Scientist: The target is the acyl carrier protein from Pseudoxanthomonas: MNEKDRILDRLRTMLQERFDADPNQVTEETKLSQLGVDSILMADMMIDIESDLDFTFKTLDLPKNPSVGDVVRLIQESMQPAG

The starting nanobody, numbered sequentially along its chain: QVQLQESGGGLVQAGGSLRLSCAASGSTSRIYLYGWYRQAPGKEREFVAGIDFFGVTNYADSVKGRFTISRDNAKNTVYLQMNSLKPEDTAVYYCAVADLSHYREGSFTDDGYDYWGQGTQVTVSS

The two are predicted to dock like this:
Amino acid sequence: MNEKDRILDRLRTMLQERFDADPNQVTEETKLSQLGVDSILMADMMIDIESDLDFTFKTLDLPKNPSVGDVVRLIQESMQPAG
Amino acid sequence: QVQLQESGGGLVQAGGSLRLSCAASGSTSRIYLYGWYRQAPGKEREFVAGIDFFGVTNYADSVKGRFTISRDNAKNTVYLQMNSLKPEDTAVYYCAVADLSHYREGSFTDDGYDYWGQGTQVTVSS
């Protein structure tokens, strides 16, 4: 299982635990709004994501109405060594 | 450390328009919420409009349909387009932001904003 798939599976677990999202129906194309996750709930979840995966988000630059895949991208970009 | 600078205020006749800008500088990469507030003389500061890092907007009922908030992420700037201005819109307008680095559970109230600008005066004459 590659890094992206591992991150996605971790997100599915968190989304299930916090928002009752069915992990079998969550894909990279799934919009956070479809799961009832607003920005406030996501900011709270991002604190937990940083702790669980032991990293710090370097940026919060997301498109409008972001998808789960957009969050995976931010995590991957933020986990890359600075130098 | 985030510094906010409002601009675009001034005197305008009723029915007119103004565009406010709020430029954020410093450590801006973790800002997750932008807000515009206003305070008229003798009144408490009130929410006007907000935009979050998902691009979702929210407006006070008194400005809905007349004001539009937008954001330019590349410039770390948020705008408030104010149309169909009324004398009741006369106030000092403040920009505020919330920073994920200072996030605490339950901090999404007015006092959850971490940085505030000094304000820009908007005066609407009849």

Colleague: Every structure and every change in binding here comes from prediction, not measurement.

Scientist: What does L100->W/Y103->H do to the nanobody?

Colleague: It is predicted to destabilize the complex greatly. In the starting design, CDR3's L100 lies against the target's helical A43 and I47 and loop residue L60, while Y103 covers target D44 and I47. The mutant has no reliable placement. Tryptophan may be too bulky, but the two mutations cannot be separated.

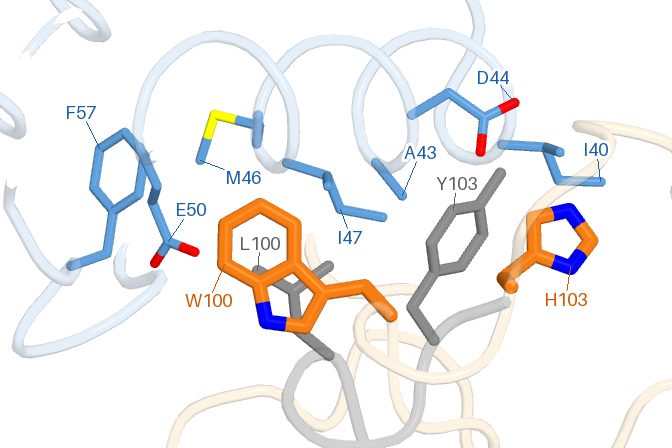
L100->W/Y103->H near target A43, D44 and I47, with old side chains gray, new ones orange and target residues blue. Here and below, any dashes link polar atoms that lie close in one sampled model; some don't hold up in repeat predictions, and the text doesn't count them.

Scientist: And R30->E/L100->W?

Colleague: Far inferior by the score, again without a dependable pose. CDR1's R30 normally forms a salt bridge with target E50 and hydrogen-bonds to the F57 backbone. Glutamate would put like charges together, though the tryptophan may be trouble enough.

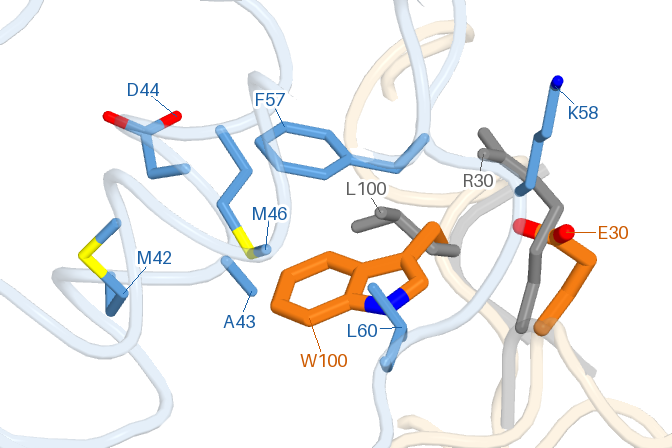
R30->E/L100->W laid onto the earlier pose, near target M46, F57 and L60.

Scientist: How about F54->W/Y103->G?

Colleague: That is predicted to destabilize the complex. CDR2's F54 nestles among target L32, D38, S39, M42, L62 and P66. Tryptophan keeps these and adds V37, but loses a backbone hydrogen bond to target N65. Glycine gives up the contacts with D44 and I47, and the binder's F108 leaves target I40.

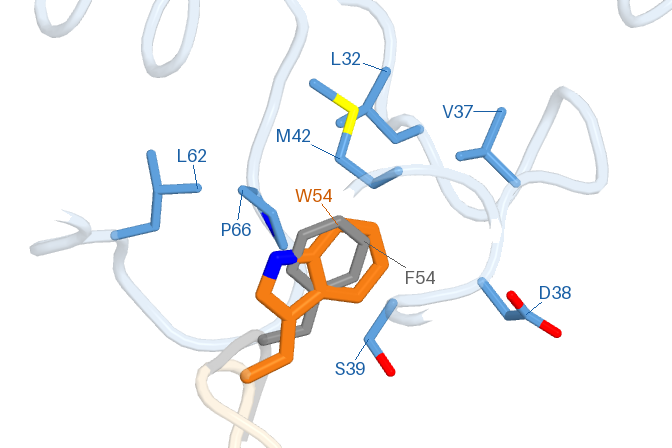
F54->W among target L32, V37, M42, L62 and P66.

Scientist: What comes of Y32->R/D52->N/L100->F?

Colleague: A large predicted destabilization, with no trustworthy pose. The binder's Y32 and L100 both rest on target A43, and its D52 hydrogen-bonds to target S39. A charge and a larger ring may suit that nonpolar helix face poorly, but any of the three could be responsible.

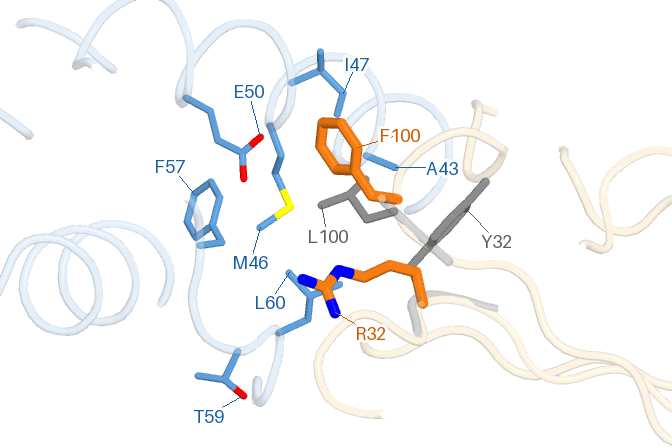
Y32->R/L100->F laid onto the earlier pose, near target A43, I47 and L60.

Scientist: Take Y34->M/Y103->H.

Colleague: By the score, it is inferior. Binder position 34 makes no lasting contact either way. H103 stays against target I47 and gains a hydrogen bond to D44, but the binder loses hydrogen bonds from F54 to target N65 and from framework N73 to target D61. Y34 might support the loops indirectly.

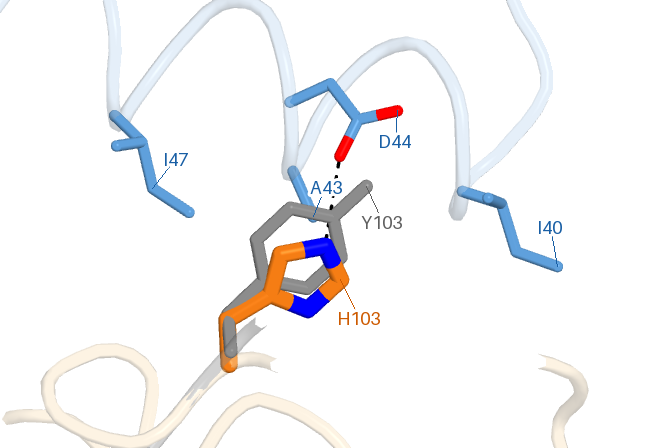
Y103->H beside target D44 and I47.

Scientist: What about I31->T/F54->S?

Colleague: The complex is predicted to be heavily destabilized, and its geometry is uncertain. The binder's I31 only grazes target L60, whereas F54 fills the hydrophobic patch around M42, L62 and P66. A small polar serine would probably leave that patch uncovered.

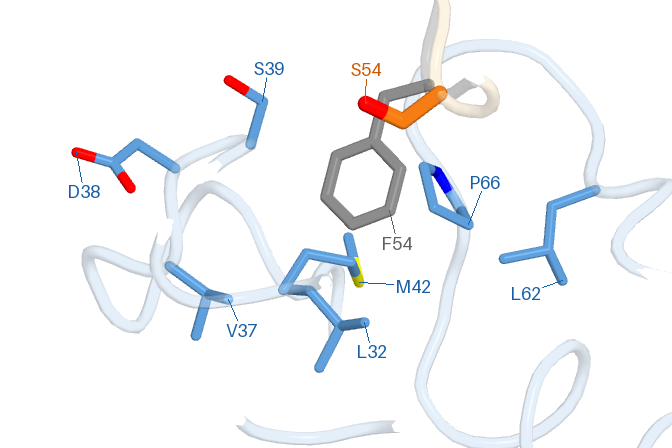
F54->S near target M42, L62 and P66.

Scientist: And F54->L/Y103->H/G112->N?

Colleague: It is far superior by the score and becomes the incumbent. L54 retains target S39, M42, L62 and P66, giving up L32, D38 and the bond to N65. H103 touches target A43 and I47 and hydrogen-bonds to D44, which also gains a bond from the binder's G106 backbone. N112 makes no persistent contact. The binder's S29 loses its backbone bond to target L60, and D52 and F53 pack less against S39. Better anchoring at D44 may outweigh these losses, but histidine also appears in inferior mutants, so the credit belongs to the combination.

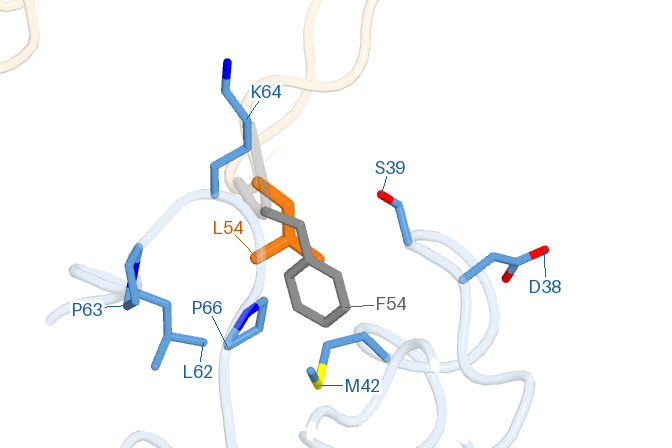
F54->L against target S39, M42, L62 and P66.

Scientist: From that incumbent, what does R30->I/L54->V/G106->F do?

Colleague: It is predicted to destabilize the complex severely, leaving no credible pose. Isoleucine cannot replace arginine's salt bridge to target E50, valine has less reach toward M42 and P66, and phenylalanine may crowd the backbone that bonds to D44.

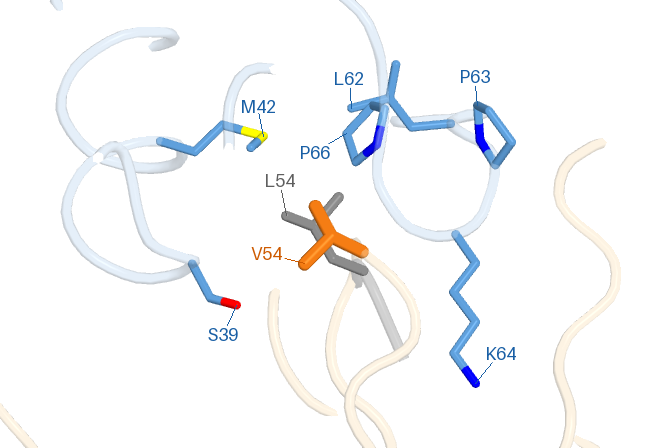
L54->V near target M42, L62 and P66.

Scientist: How does F53->W/L54->V/F108->W fare?

Colleague: The score puts it far below the incumbent. In CDR2, W53 keeps target M42 and trades M46 for S39 and A43, while V54 merely skims the site leucine fills. In CDR3, W108 holds only I40, where phenylalanine spans S39, I40 and A43. Larger rings do not ensure a better fit.

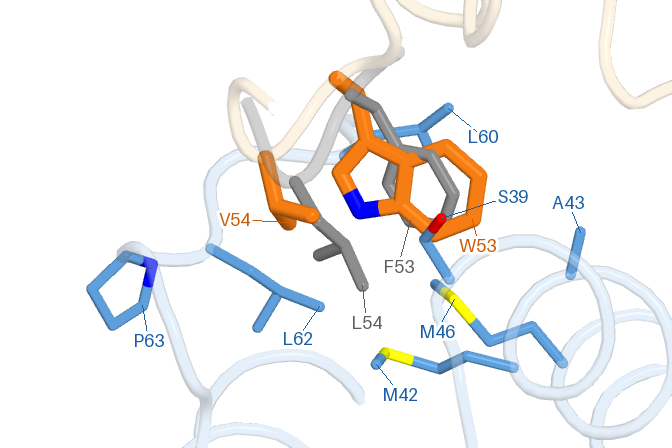
F53->W/L54->V near target S39, M42, A43 and L62.

Scientist: What about T28->I/S101->E?

Colleague: It is inferior by the score, though neither position holds the target before or after. The binder's R30 and F53 gain some packing on the target's loop, but hydrogen bonds vanish from S29 to target K58, R30 to F57 and G106 to D44. The effect looks indirect, and the contacts don't reveal its cause.

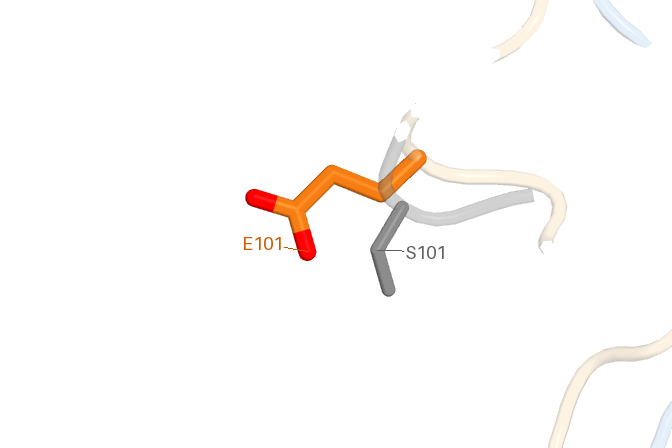
S101->E, with no target residue close enough to draw.

Scientist: And L100->Y/H103->M?

Colleague: Strong destabilization is predicted. Y100 trades target A43 for M46 and a hydrogen bond to E50, and the binder's S29 regains its bond to L60. Methionine covers target A43, D44 and I47 but cannot replace histidine's hydrogen bond. The binder's G106 also releases D44, and F108 leaves I40. The new contacts apparently fail to compensate.

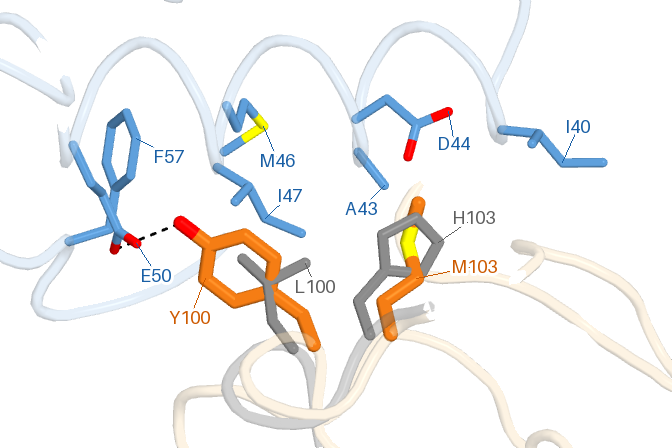
L100->Y/H103->M near target D44, M46, I47 and E50.

Scientist: What happens with R30->F/L54->V/L100->V?

Colleague: This mutant is greatly inferior by the score and cannot be positioned with confidence. It removes the charge facing target E50 and shortens both leucines, which probably loosens the hydrophobic fit around target M42 and I47.

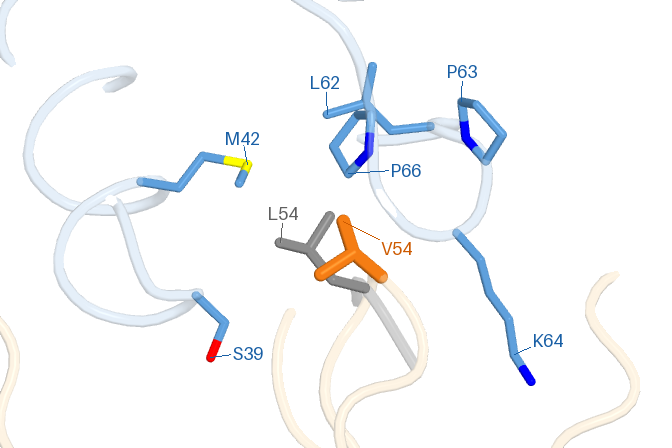
L54->V near target S39, M42 and L62.

Scientist: How about F53->H/L54->I?

Colleague: The prediction is a much destabilized complex. H53 abandons target M42 and M46 for L60, while I54 keeps L62 and P66 but loses S39 and M42. Histidine is polar for a methionine surface, and isoleucine, like valine, branches near the backbone, so it may lack the shape this site needs.

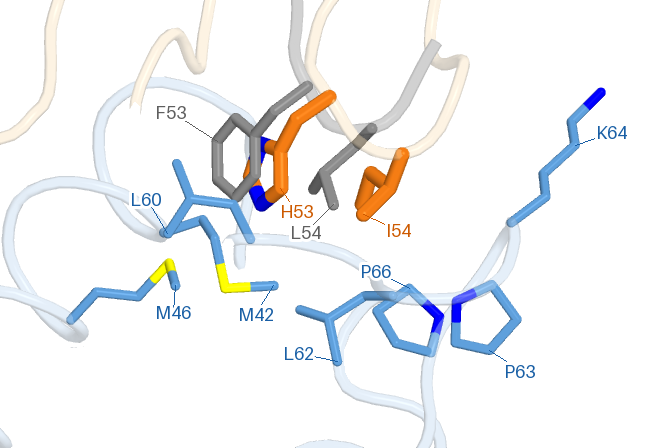
F53->H/L54->I near target M42, M46, L60 and L62.

Scientist: Consider I31->T/F108->I.

Colleague: By the score, it is far inferior. Binder position 31 brushes target L60 either way. I108, however, loses the ring's hold on S39, I40 and A43, and the G106 bond to target D44 disappears. I infer that hydrophobicity alone is insufficient at 108.

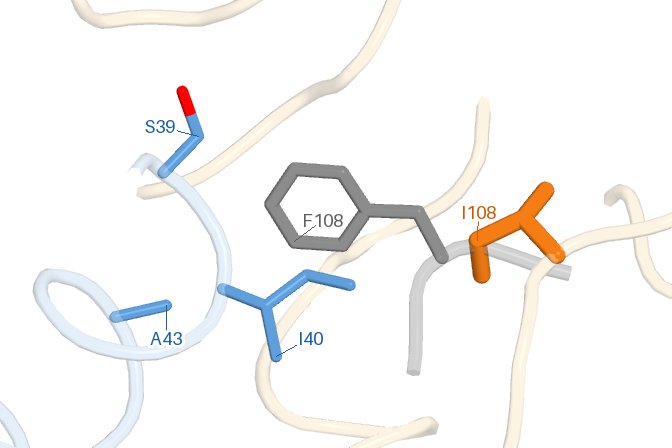
F108->I near target S39, I40 and A43.

Scientist: And S29->I/Y32->G/F108->I?

Colleague: That is predicted to destabilize the complex sharply. All three positions disengage, losing serine's hydrogen bond to the target's K58 backbone and both rings' contacts with A43. The binder's I31 now meets target A43, I47 and L60, but L100 loses I47 and L60, and R30 its bond to F57.

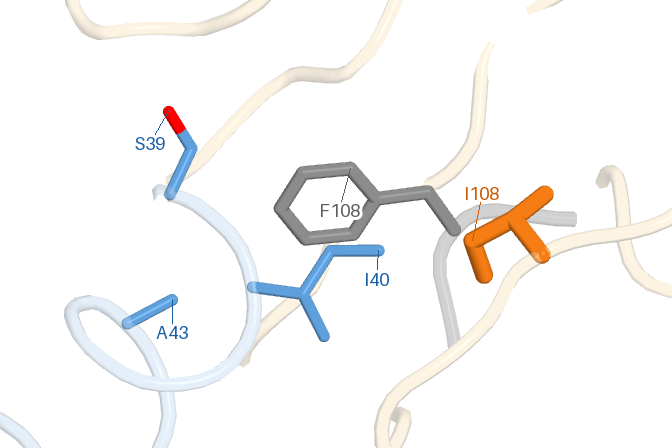
F108->I beside target S39, I40 and A43.

Scientist: What does S107->P/F108->D give?

Colleague: A mutant inferior to the incumbent by the score. The binder's S107 only brushes target I40, and neither new residue stays in contact. The G106 bond to D44 goes too. Aspartate is an unlikely substitute for a ring on a largely nonpolar patch near the target's own acids.

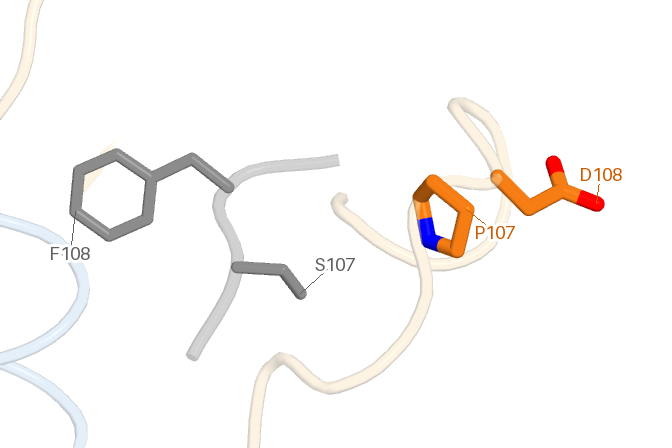
S107->P/F108->D with the old binder laid onto the new pose and no target residue close enough to draw.

Scientist: How about L100->Y/G106->V/S107->K?

Colleague: It is predicted to destabilize the complex considerably. Y100 keeps target I47 and L60 but loses A43, as do the binder's Y32 and H103, while F108 leaves I40. V106 forfeits the bond to D44, and K107 finds no partner. Added bulk may lift CDR3 from the helix.

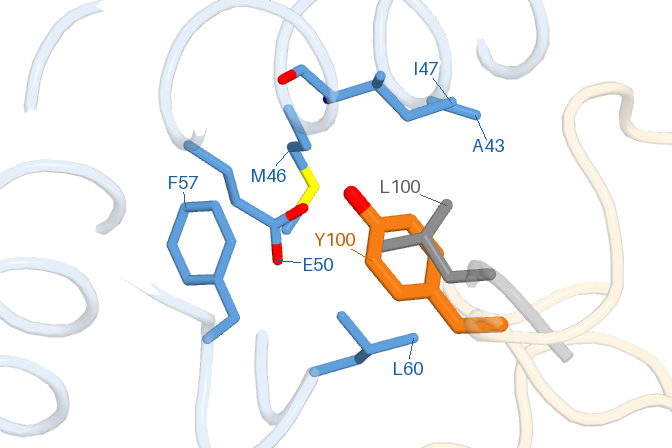
L100->Y near target A43, I47 and L60.

Scientist: And E105->Y/S107->P?

Colleague: This one is predicted to stabilize the complex and takes over as incumbent. CDR3's E105 sits close to the like charges of target D44 and D48. Tyrosine removes that repulsion, lies against D44, I47 and D48, and hydrogen-bonds to D48. P107 grazes I40 just as serine does. Tyrosine is the likelier contributor, although proline could help shape the loop.

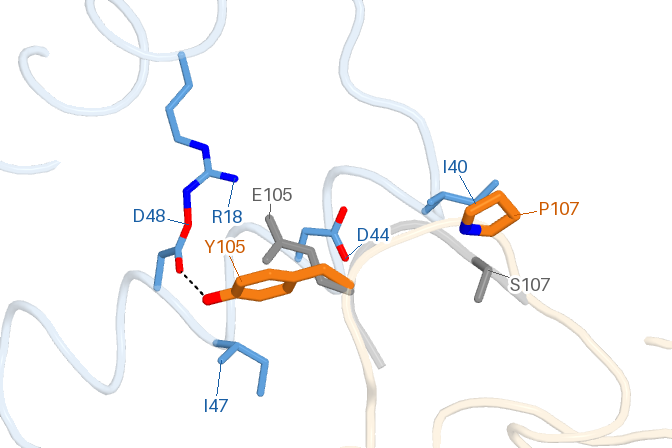
E105->Y/S107->P near target I40, D44, I47 and D48.

Scientist: What about G55->D/V56->N/G106->D?

Colleague: It is inferior by the score. In CDR2, D55 gains a backbone hydrogen bond to target K64, and N56 makes only glancing contacts. D106 loses glycine's bond to target D44 and brings another negative charge toward that acidic stretch. The binder's F53 and F108 also slip off A43.

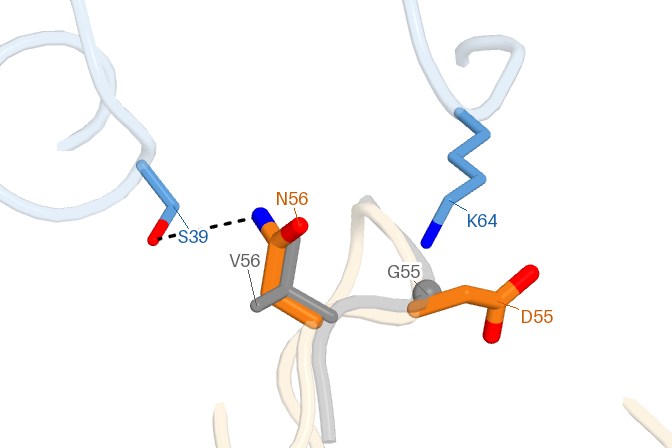
G55->D/V56->N near target S39 and K64.

Scientist: Which design comes out best overall?

Colleague: The one carrying F54->L/Y103->H/E105->Y/S107->P/G112->N, far superior to the start by the score and with a confidently predicted interface: QVQLQESGGGLVQAGGSLRLSCAASGSTSRIYLYGWYRQAPGKEREFVAGIDFLGVTNYADSVKGRFTISRDNAKNTVYLQMNSLKPEDTAVYYCAVADLSHHRYGPFTDDNYDYWGQGTQVTVSS

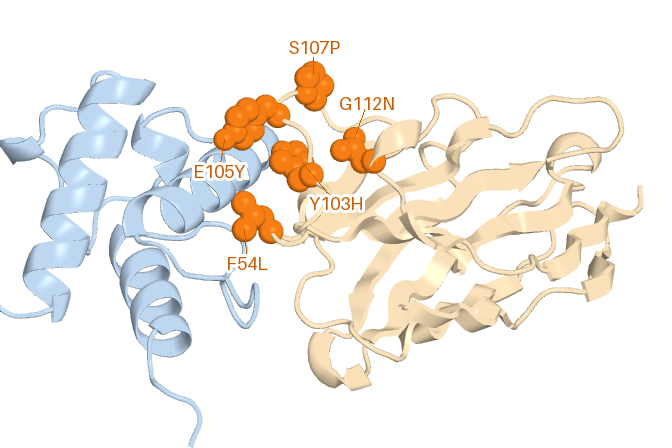
The final complex, with the target pale blue, the binder pale orange and side chains differing from the start as orange spheres.

Scientist: So what does this target want from a binder?

Colleague: The predictions favor well-fitted hydrophobic side chains over its helix and neighboring loop. That means the binder's L54 against target M42, L62 and P66, L100 against A43, I47 and L60, and rings at 32, 53 and 108 around A43. Polar groups secure the edges: the binder's R30 pairs with target E50, S29 with the K58 backbone and D52 with S39. The acidic D44 and D48 suit hydrogen-bond donors, supplied by H103, Y105 and the G106 backbone.

The predictions disfavor acids facing that stretch, side chains at 106, small or beta-branched residues at 54, and replacing L100 or F108 with the larger or smaller residues tried. Since every mutant combines mutations, these preferences remain inferences.